# Designing a minibinder for a flavin reductase like protein

A tryptophan on a target loop is the landmark of this site, with a stretch of strand on one side and a pair of tyrosines near the chain's end on the other. The target is a flavin reductase like domain-containing protein from Mycoplasmatota, possibly a single domain of it. All complexes here are computed models, and every binding outcome is a prediction drawn from them rather than a measurement.

Target sequence: MTLHAFNAGCNIIGVRKNETNYGMCCAWAQMLDYDRIGMLLGAQSKTGSILAPGDIVGVSALAAGQKAIADRLGDGHSGKIDKFSTVLHTIESTAILVDGARVKMICEVVDVMRLPAIEADRFVVMKVRRFEQDEKRDFLSAYYD

Starting binder, 81 residues: MSFERFSAEEIREKLEELEEAVKEAEKRSKDKKHPREALRLVKIARKVLESGYVIVAQALLDMAIEFYEEAKKEVEREERR

A model of the two together, with the target as the first chain:
């Protein structure tokens, strides 16, 4: 089975650190290799700032019909509200996965980069350690239902 | 599927070609969200490429292509009406 992680959709990165759930919605995600992904995380969320190489995180590419989850994870004050409290999810080790997502990945953070010209953001490079994908469901579109 | 790495020059050329295609799709589309997102990614990809981050620039190009393909699908649906 070949991973097809993303397609212009809404992607949830989620991690549990120090008994706090962190997560955000990210539309800017892409596969870099067969088992490598990159996500550009905006500075408006603490999620990018608390990630470090070696962290185990969950990445879920949402399915069509999961727009409310994208809205929930794109809203709220970072780090002070458990955004997952109203979202069906599974925690495996420190990785938070969204139940019912089109693709669910357990990833290891390899690098957290600050790039010239977009230095406020974090480009997070990850190795995909395990994945599940439901090829029968469509990806949620980042800007349409 | 392979993950072919393009040179900086190839990425630059692909960004130029994509930008022209996205602008045409934007003119033809009623909903401009996808083509505008693709254009934003093209601009960022150029800046990242100019700074020497070739692999990241290619990833941004690939993201932009995905948004462009969504814009194309929308134009085709609207034109069949």
């Amino acid at each position: 089975m070949t991973l097809h992680a993303f397609n212009a959709g809404c992607n949830i990165i989620g991690v549990r650190k120090n008994e706090t759930n962190y997560g955000m919605c990210c539309a800017w995600a892409q596969m870099l290799d067969y088992d490598r992904i990159g996500m550009l995380l905006g500075a408006q969320s603490k999620t990018g700032s608390i990630l470090a190489p070696g962290d185990i995180v969950g990445v879920s590419a949402l399915a069509a019909g999961q727009k409310a989850i994208a809205d929930r994870l794109g809203d709220g004050h970072s780090g002070k509200i458990d955004k997952f409290s109203t979202v069906l999810h599974t925690i495996e080790s420190t990785a938070i996965l969204v139940d019912g997502a089109r693709v669910k990945m357990i990833c290891e953070v390899v690098d957290v980069m600050r790039l010239p010209a977009i230095e406020a953001d974090r480009f997070v490079v990850m190795k995909v350690r395990r994945f599940e994908q439901d090829e029968k469901r469509d990806f949620l579109s980042a800007y349409y239902d | 599927m392979s993950f072919e790495r393009f040179s900086a020059e190839e990425i630059r050329e692909k960004l130029e070609e994509l930008e022209e295609a996205v602008k045409e799709a934007e003119k033809r589309s009623k909903d401009k969200k996808h083509p505008r997102e693709a254009l934003r990614l093209v601009k960022i990809a150029r800046k990242v490429l100019e700074s020497g981050y070739v692999i990241v620039a290619q990833a941004l190009l690939d993201m932009a292509i995905e948004f462009y393909e969504e814009a194309k699908k929308e134009v085709e649906r609207e034109e069949r009406r």

The binder's second and third helices flank that tryptophan, target W28, while its N-terminal loop lies along target M31 to Y34. Each mutant is built on and compared with the working design, the best so far.

## 1. V56I + A59Q

V56I + A59Q is predicted to be strongly deleterious. In helix 3, binder V56 rests on target M113 and F123, and binder A59 on target Q30. The mutant has no reliable modeled pose. Both substitutions add bulk against the target's strands, so crowding is a plausible cause.

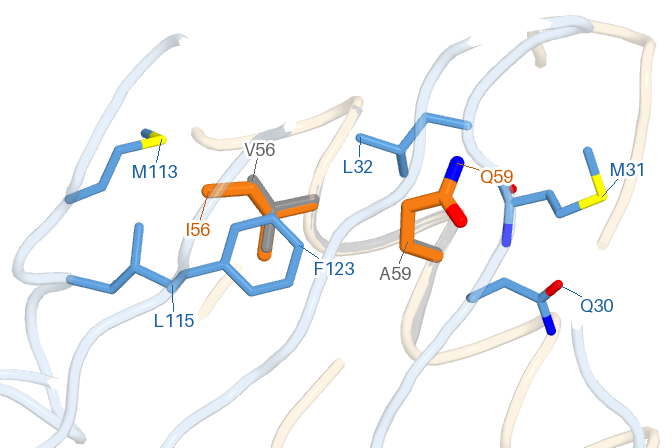
V56I + A59Q overlaid on the earlier pose near target Q30, M113 and F123, with old side chains gray, new ones orange and target residues blue. Each close-up shows one of several predicted models, with close polar atoms joined by dashes; a bond that most other predictions lack is treated as absent in the text.

## 2. K33M + M63I

The prediction for K33M + M63I is neutral, and the working design stands. Binder M33 lies against target Y143 as the lysine does, and binder I63 keeps the methionine's contacts with target W28, A29 and Q30. Preserved nonpolar packing may explain the tolerance, although binder H34 loses its hydrogen bond to target S141.

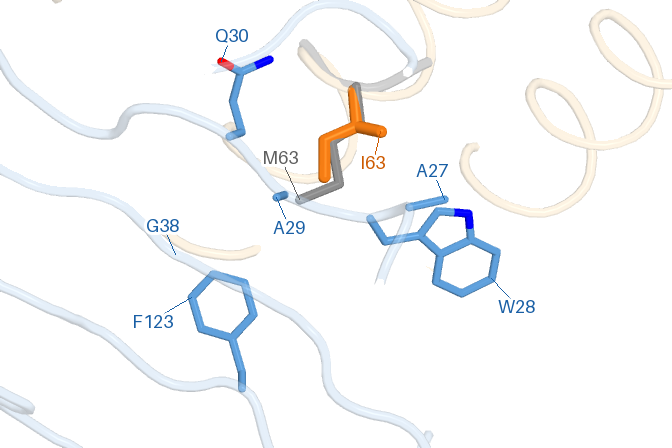
M63I beside target W28, A29 and Q30.

## 3. E66D + E74K

E66D + E74K is predicted to be beneficial and becomes the working design. In helix 3, the shorter D66 keeps a hydrogen bond to target Q30 but lets go of target N7 and the A8 backbone. Binder K74 gives up the glutamate's hydrogen bond and packing with target Y144, only grazing Y143. These losses do not explain the gain.

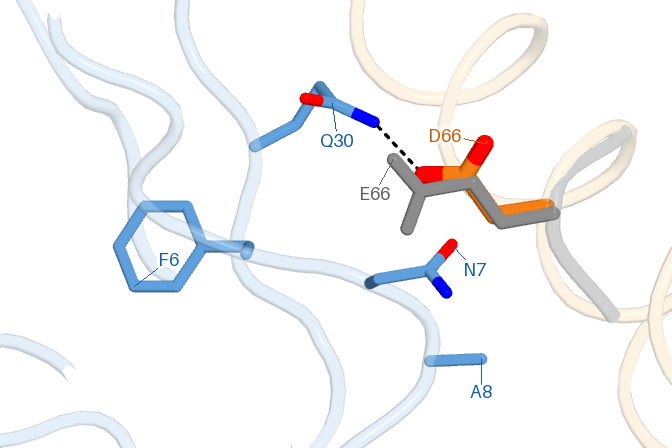
E66D with target N7, A8 and Q30.

## 4. F3L + E37D + S51A

F3L + E37D + S51A is predicted to be neutral and is not kept. Binder F3 spans target M31 to Y34, whereas leucine reaches only D33. In helix 2, D37 keeps the hydrogen bond to target W28 and adds one to Y143, while A51 stays against target P116. Binder R5 gains a salt bridge to target D33, so gains and losses may cancel.

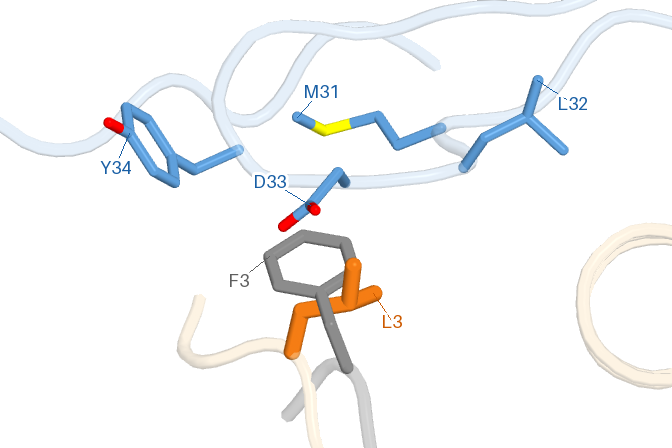
F3L alongside target M31, L32, D33 and Y34.

## 5. I44T + M63F + D66F

A strongly deleterious effect is predicted for I44T + M63F + D66F, with no dependable pose. Binder I44 and M63 normally both contact target W28, and binder D66 hydrogen-bonds to target Q30. Threonine offers less nonpolar surface, while the phenylalanines add rigid bulk and remove that hydrogen bond. Any of these could be responsible.

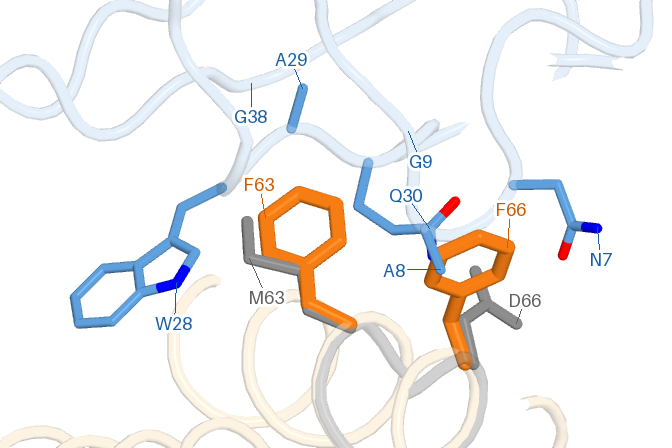
M63F + D66F overlaid on the earlier pose near target A8, W28 and Q30.

## 6. A8P + K33R

A8P + K33R comes out neutral in the prediction and is set aside. Binder position 8, in helix 1, makes no lasting target contact as either residue. Binder R33 still lies on target Y143, trading the lysine's salt bridge to target D145 for a hydrogen bond to the Y143 backbone, apparently an even exchange.

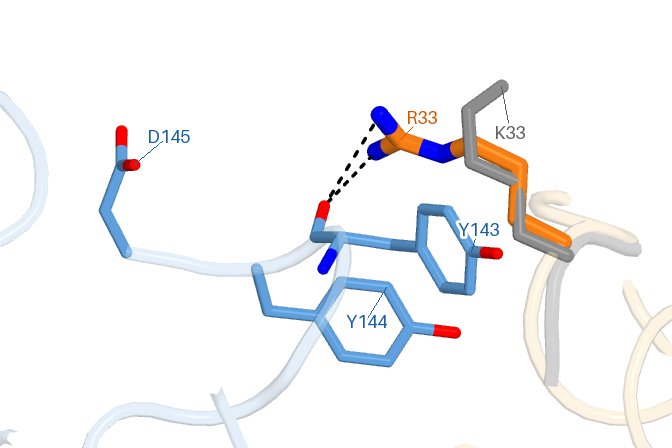
K33R next to target Y143, Y144 and D145.

## 7. L41E + F67L

L41E + F67L is predicted to be strongly deleterious, and the complex cannot be modeled with confidence. In the working design, binder L41 lies against target W28 and binder F67 against target A8 and A142. A charge beside the indole and a smaller side chain beside the alanines could each disrupt this nonpolar patch.

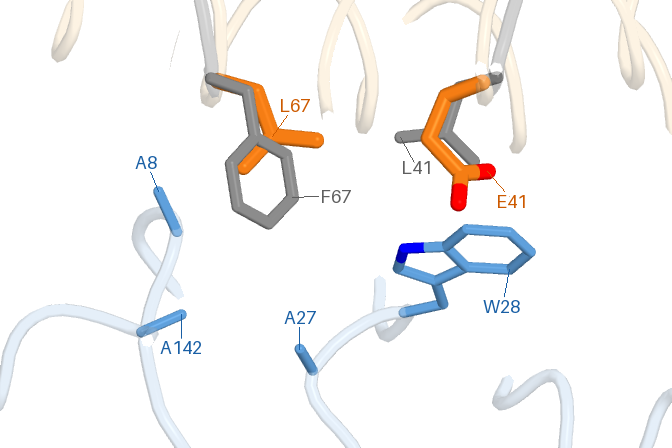
L41E + F67L overlaid on the earlier pose around target A8, W28 and A142.

## 8. E37Y + Y53M + A59M

For E37Y + Y53M + A59M, the predicted effect is strongly deleterious. Binder Y37 loses the glutamate's hydrogen bond to target W28 and only brushes the ring. Binder M53 keeps the tyrosine's contacts with target M113, L115 and P116, and binder M59 presses on target Q30, L32, G38 and F123, where alanine makes little contact. The added packing evidently does not compensate, and may itself be crowding.

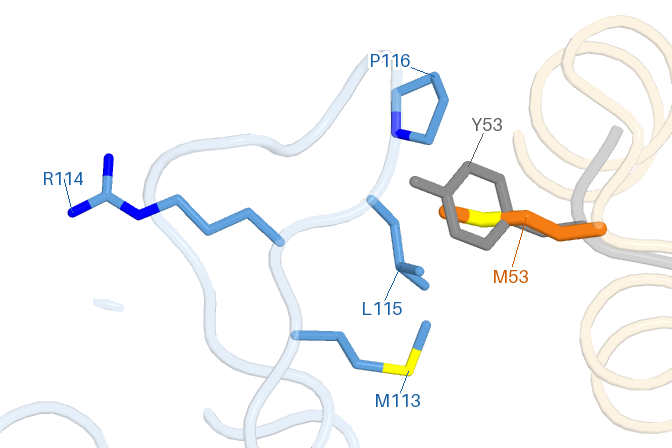
Y53M against target M113, L115 and P116.

## 9. H34Q + M63Q + F67N

H34Q + M63Q + F67N is predicted to be strongly deleterious and yields no trustworthy pose. Binder H34 normally hydrogen-bonds to target S141, while binder M63 and F67 cover target W28 to Q30 and the nearby alanines. Amides at 63 and 67 probably suit this surface poorly, since burying them requires hydrogen-bond partners.

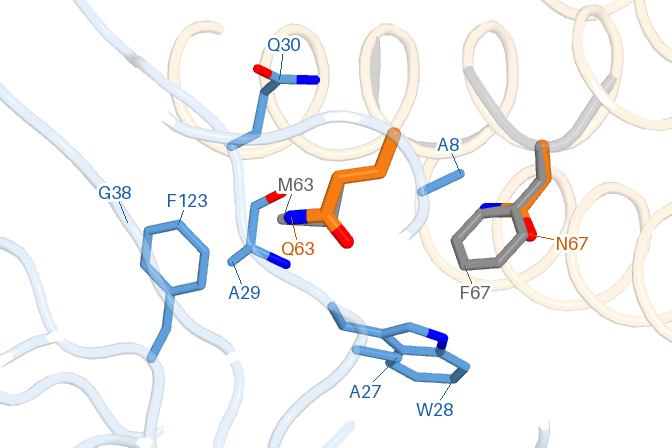
M63Q + F67N overlaid on the earlier pose near target A8, W28 and Q30.

## 10. A59Q + D66Y + F67I

The models predict A59Q + D66Y + F67I to be strongly deleterious, with no settled pose. All three lie in helix 3. Glutamine and tyrosine add bulk near target Q30, the aspartate's hydrogen-bond partner, and isoleucine replaces the ring that rests on target A8 and A142. Their effects cannot be separated.

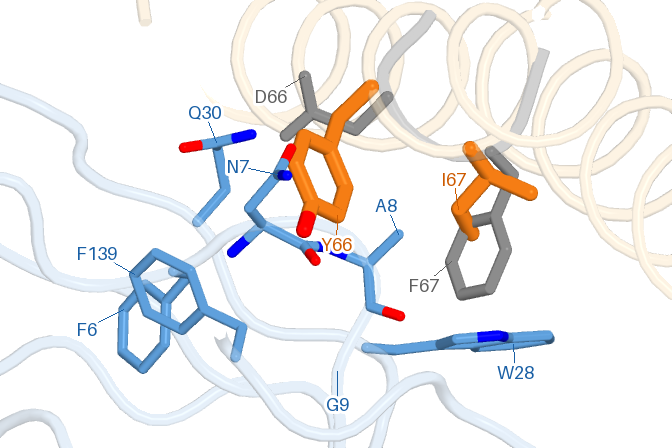
D66Y + F67I overlaid on the earlier pose near target A8, W28 and Q30.

## 11. F3A + F67L

F3A + F67L is predicted to be strongly deleterious. Binder A3 retains only target Y34 from the stretch that phenylalanine covers. Binder L67 leaves target A8 and A142 for Y143. This leucine also appears in mutant 7, which casts suspicion on it, though the lost packing at position 3 may matter too.

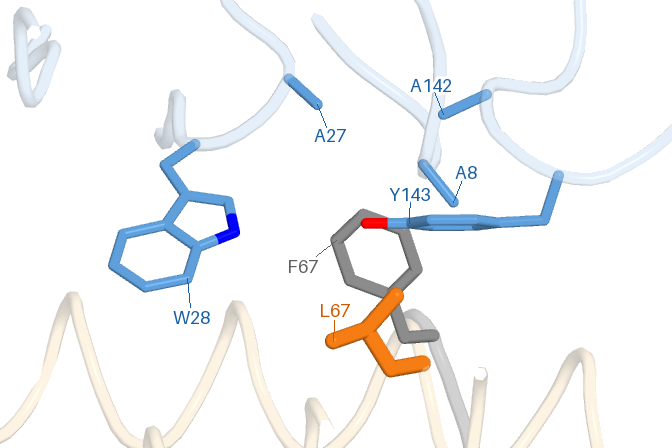
F67L among target A8, A142 and Y143.

## 12. H34Y + E37D

A beneficial effect is predicted for H34Y + E37D, and both substitutions carry forward. Binder Y34 keeps the histidine's hydrogen bond to target S141, adds others to the backbones of target A8 and A142, and nestles against A8 and A142 to Y144. Binder D37 hydrogen-bonds to target Y143 as well as W28. Since E37D also appears in neutral mutant 4, the tyrosine's longer reach is the likelier cause, though it is never tested alone.

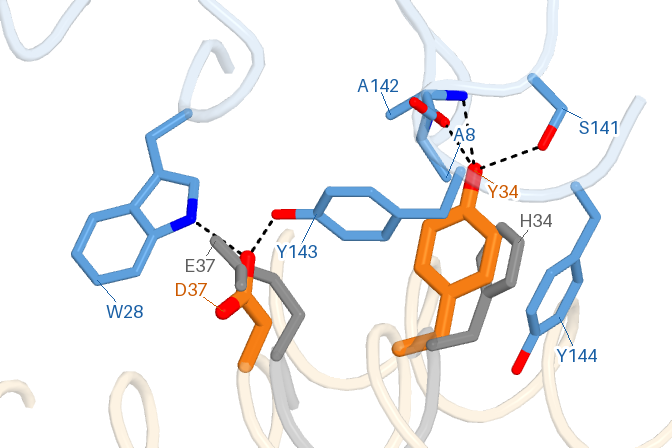
H34Y + E37D with target A8, W28 and S141 to Y144.

## 13. F3L + K33R + V75T

F3L + K33R + V75T is predicted to be beneficial, giving a new working design. Binder L3 holds target M31, D33 and Y34 but loses L32 and a backbone hydrogen bond to Y34. Binder R33 adds a hydrogen bond to the target Y143 backbone, and position 75 has no stable target contact before or after. F3L and K33R each appear in earlier neutral mutants, and the contacts do not clearly explain this gain.

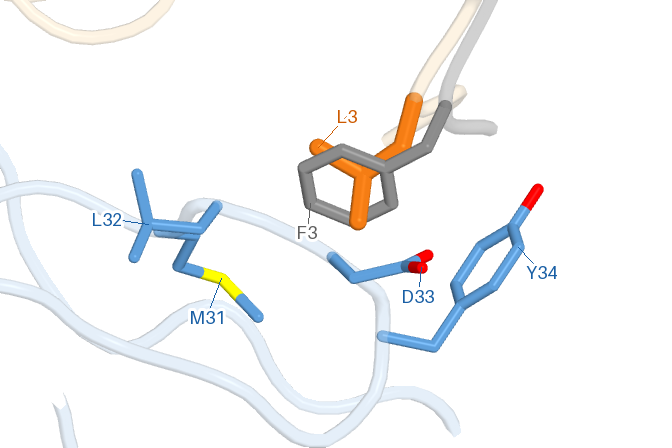
F3L beside target M31 to Y34.

## 14. I44L + K47Y + D66F

The prediction for I44L + K47Y + D66F is strongly deleterious. Binder L44 keeps target I118 but loses W28, while binder Y47 adds target P116 to the lysine's contact with A117. Binder F66 abandons the hydrogen bond to target Q30 and settles on target A8. Binder Y34 loses its hold on that alanine, suggesting that the two rings compete.

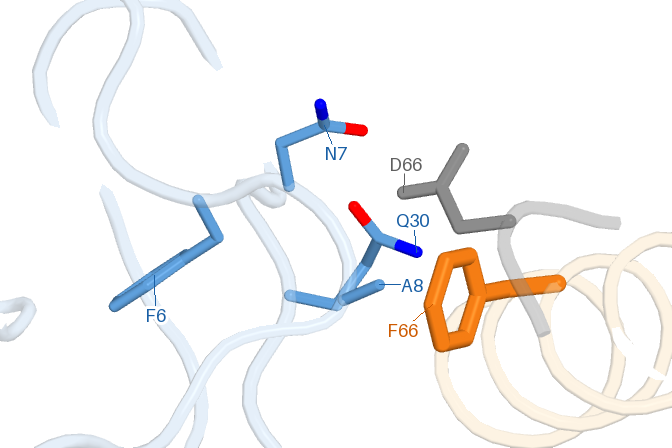
D66F near target N7, A8 and Q30.

## 15. R33H + I44T

R33H + I44T is predicted to be strongly deleterious. Binder H33 stays on target Y143 without the arginine's backbone hydrogen bond. Binder T44, like leucine before it, keeps target I118 but loses W28. Position 33 accommodates lysine and methionine without that bond, so the lost tryptophan contact is the stronger suspect.

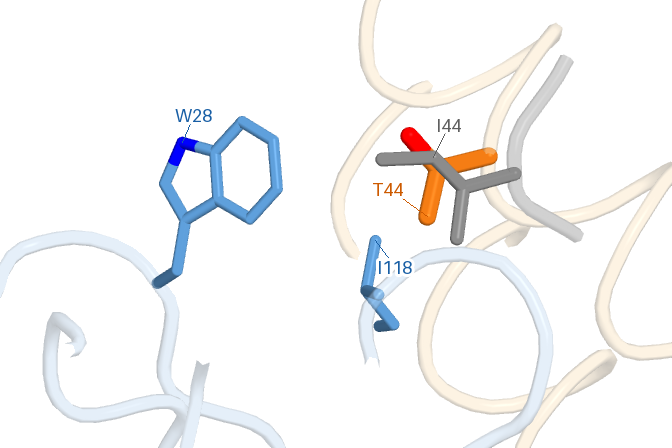
I44T with target W28 and I118.

## 16. M1H + D66V + F67V

M1H + D66V + F67V is predicted to be strongly deleterious. Binder residue 1 only skims target Y34 either way. Binder V66 swaps the hydrogen bond to target Q30 for packing on A8, and binder V67 shifts from target A8 and W28 to Y143. Binder R33 also loses target Y143, so the disturbance seems to spread beyond helix 3.

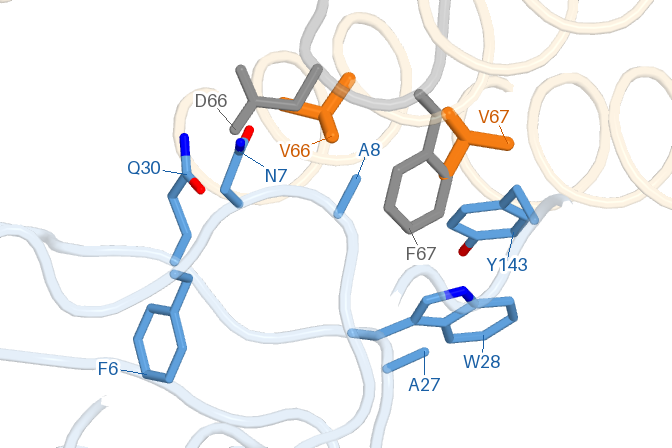
D66V + F67V around target A8, W28, Q30 and Y143.

## The final design

The best design is mutant 13, carrying F3L + K33R + H34Y + E37D + E66D + E74K + V75T. It is predicted to bind far better than the starting design, with a confidently modeled interface.

Final sequence: MSLERFSAEEIREKLEELEEAVKEAEKRSKDKRYPRDALRLVKIARKVLESGYVIVAQALLDMAIDFYEEAKKKTEREERR

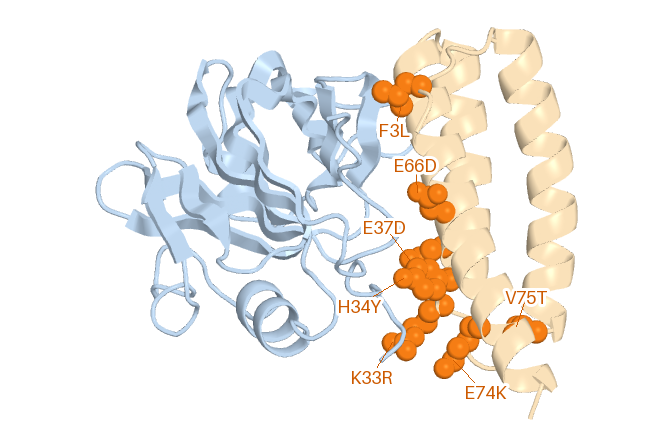
The final complex, with the target pale blue, the binder pale orange and side chains that differ from the start as orange spheres.

## What this target wants

The predictions favor a nonpolar surround for target W28, made from binder L41, I44, F67 and methionine or isoleucine at 63. Every mutant replacing I44 or F67 is predicted to be strongly deleterious, though always alongside other substitutions.

Polar contacts border that core. The models favor aspartate at binder 37, facing target W28 and Y143, and at binder 66, facing target Q30. Tyrosine at binder 34 links target A8 to the S141 to Y144 loop, with arginine at 33 lying along target Y143.

Toward the target's strands, the favored designs retain binder Y53, V56 and a small A59, plus leucine or phenylalanine at 3. The predictions argue against enlarging position 59, putting aromatic or nonpolar residues at 66, removing the ring at 67, or placing polar side chains at 41, 44 and 63.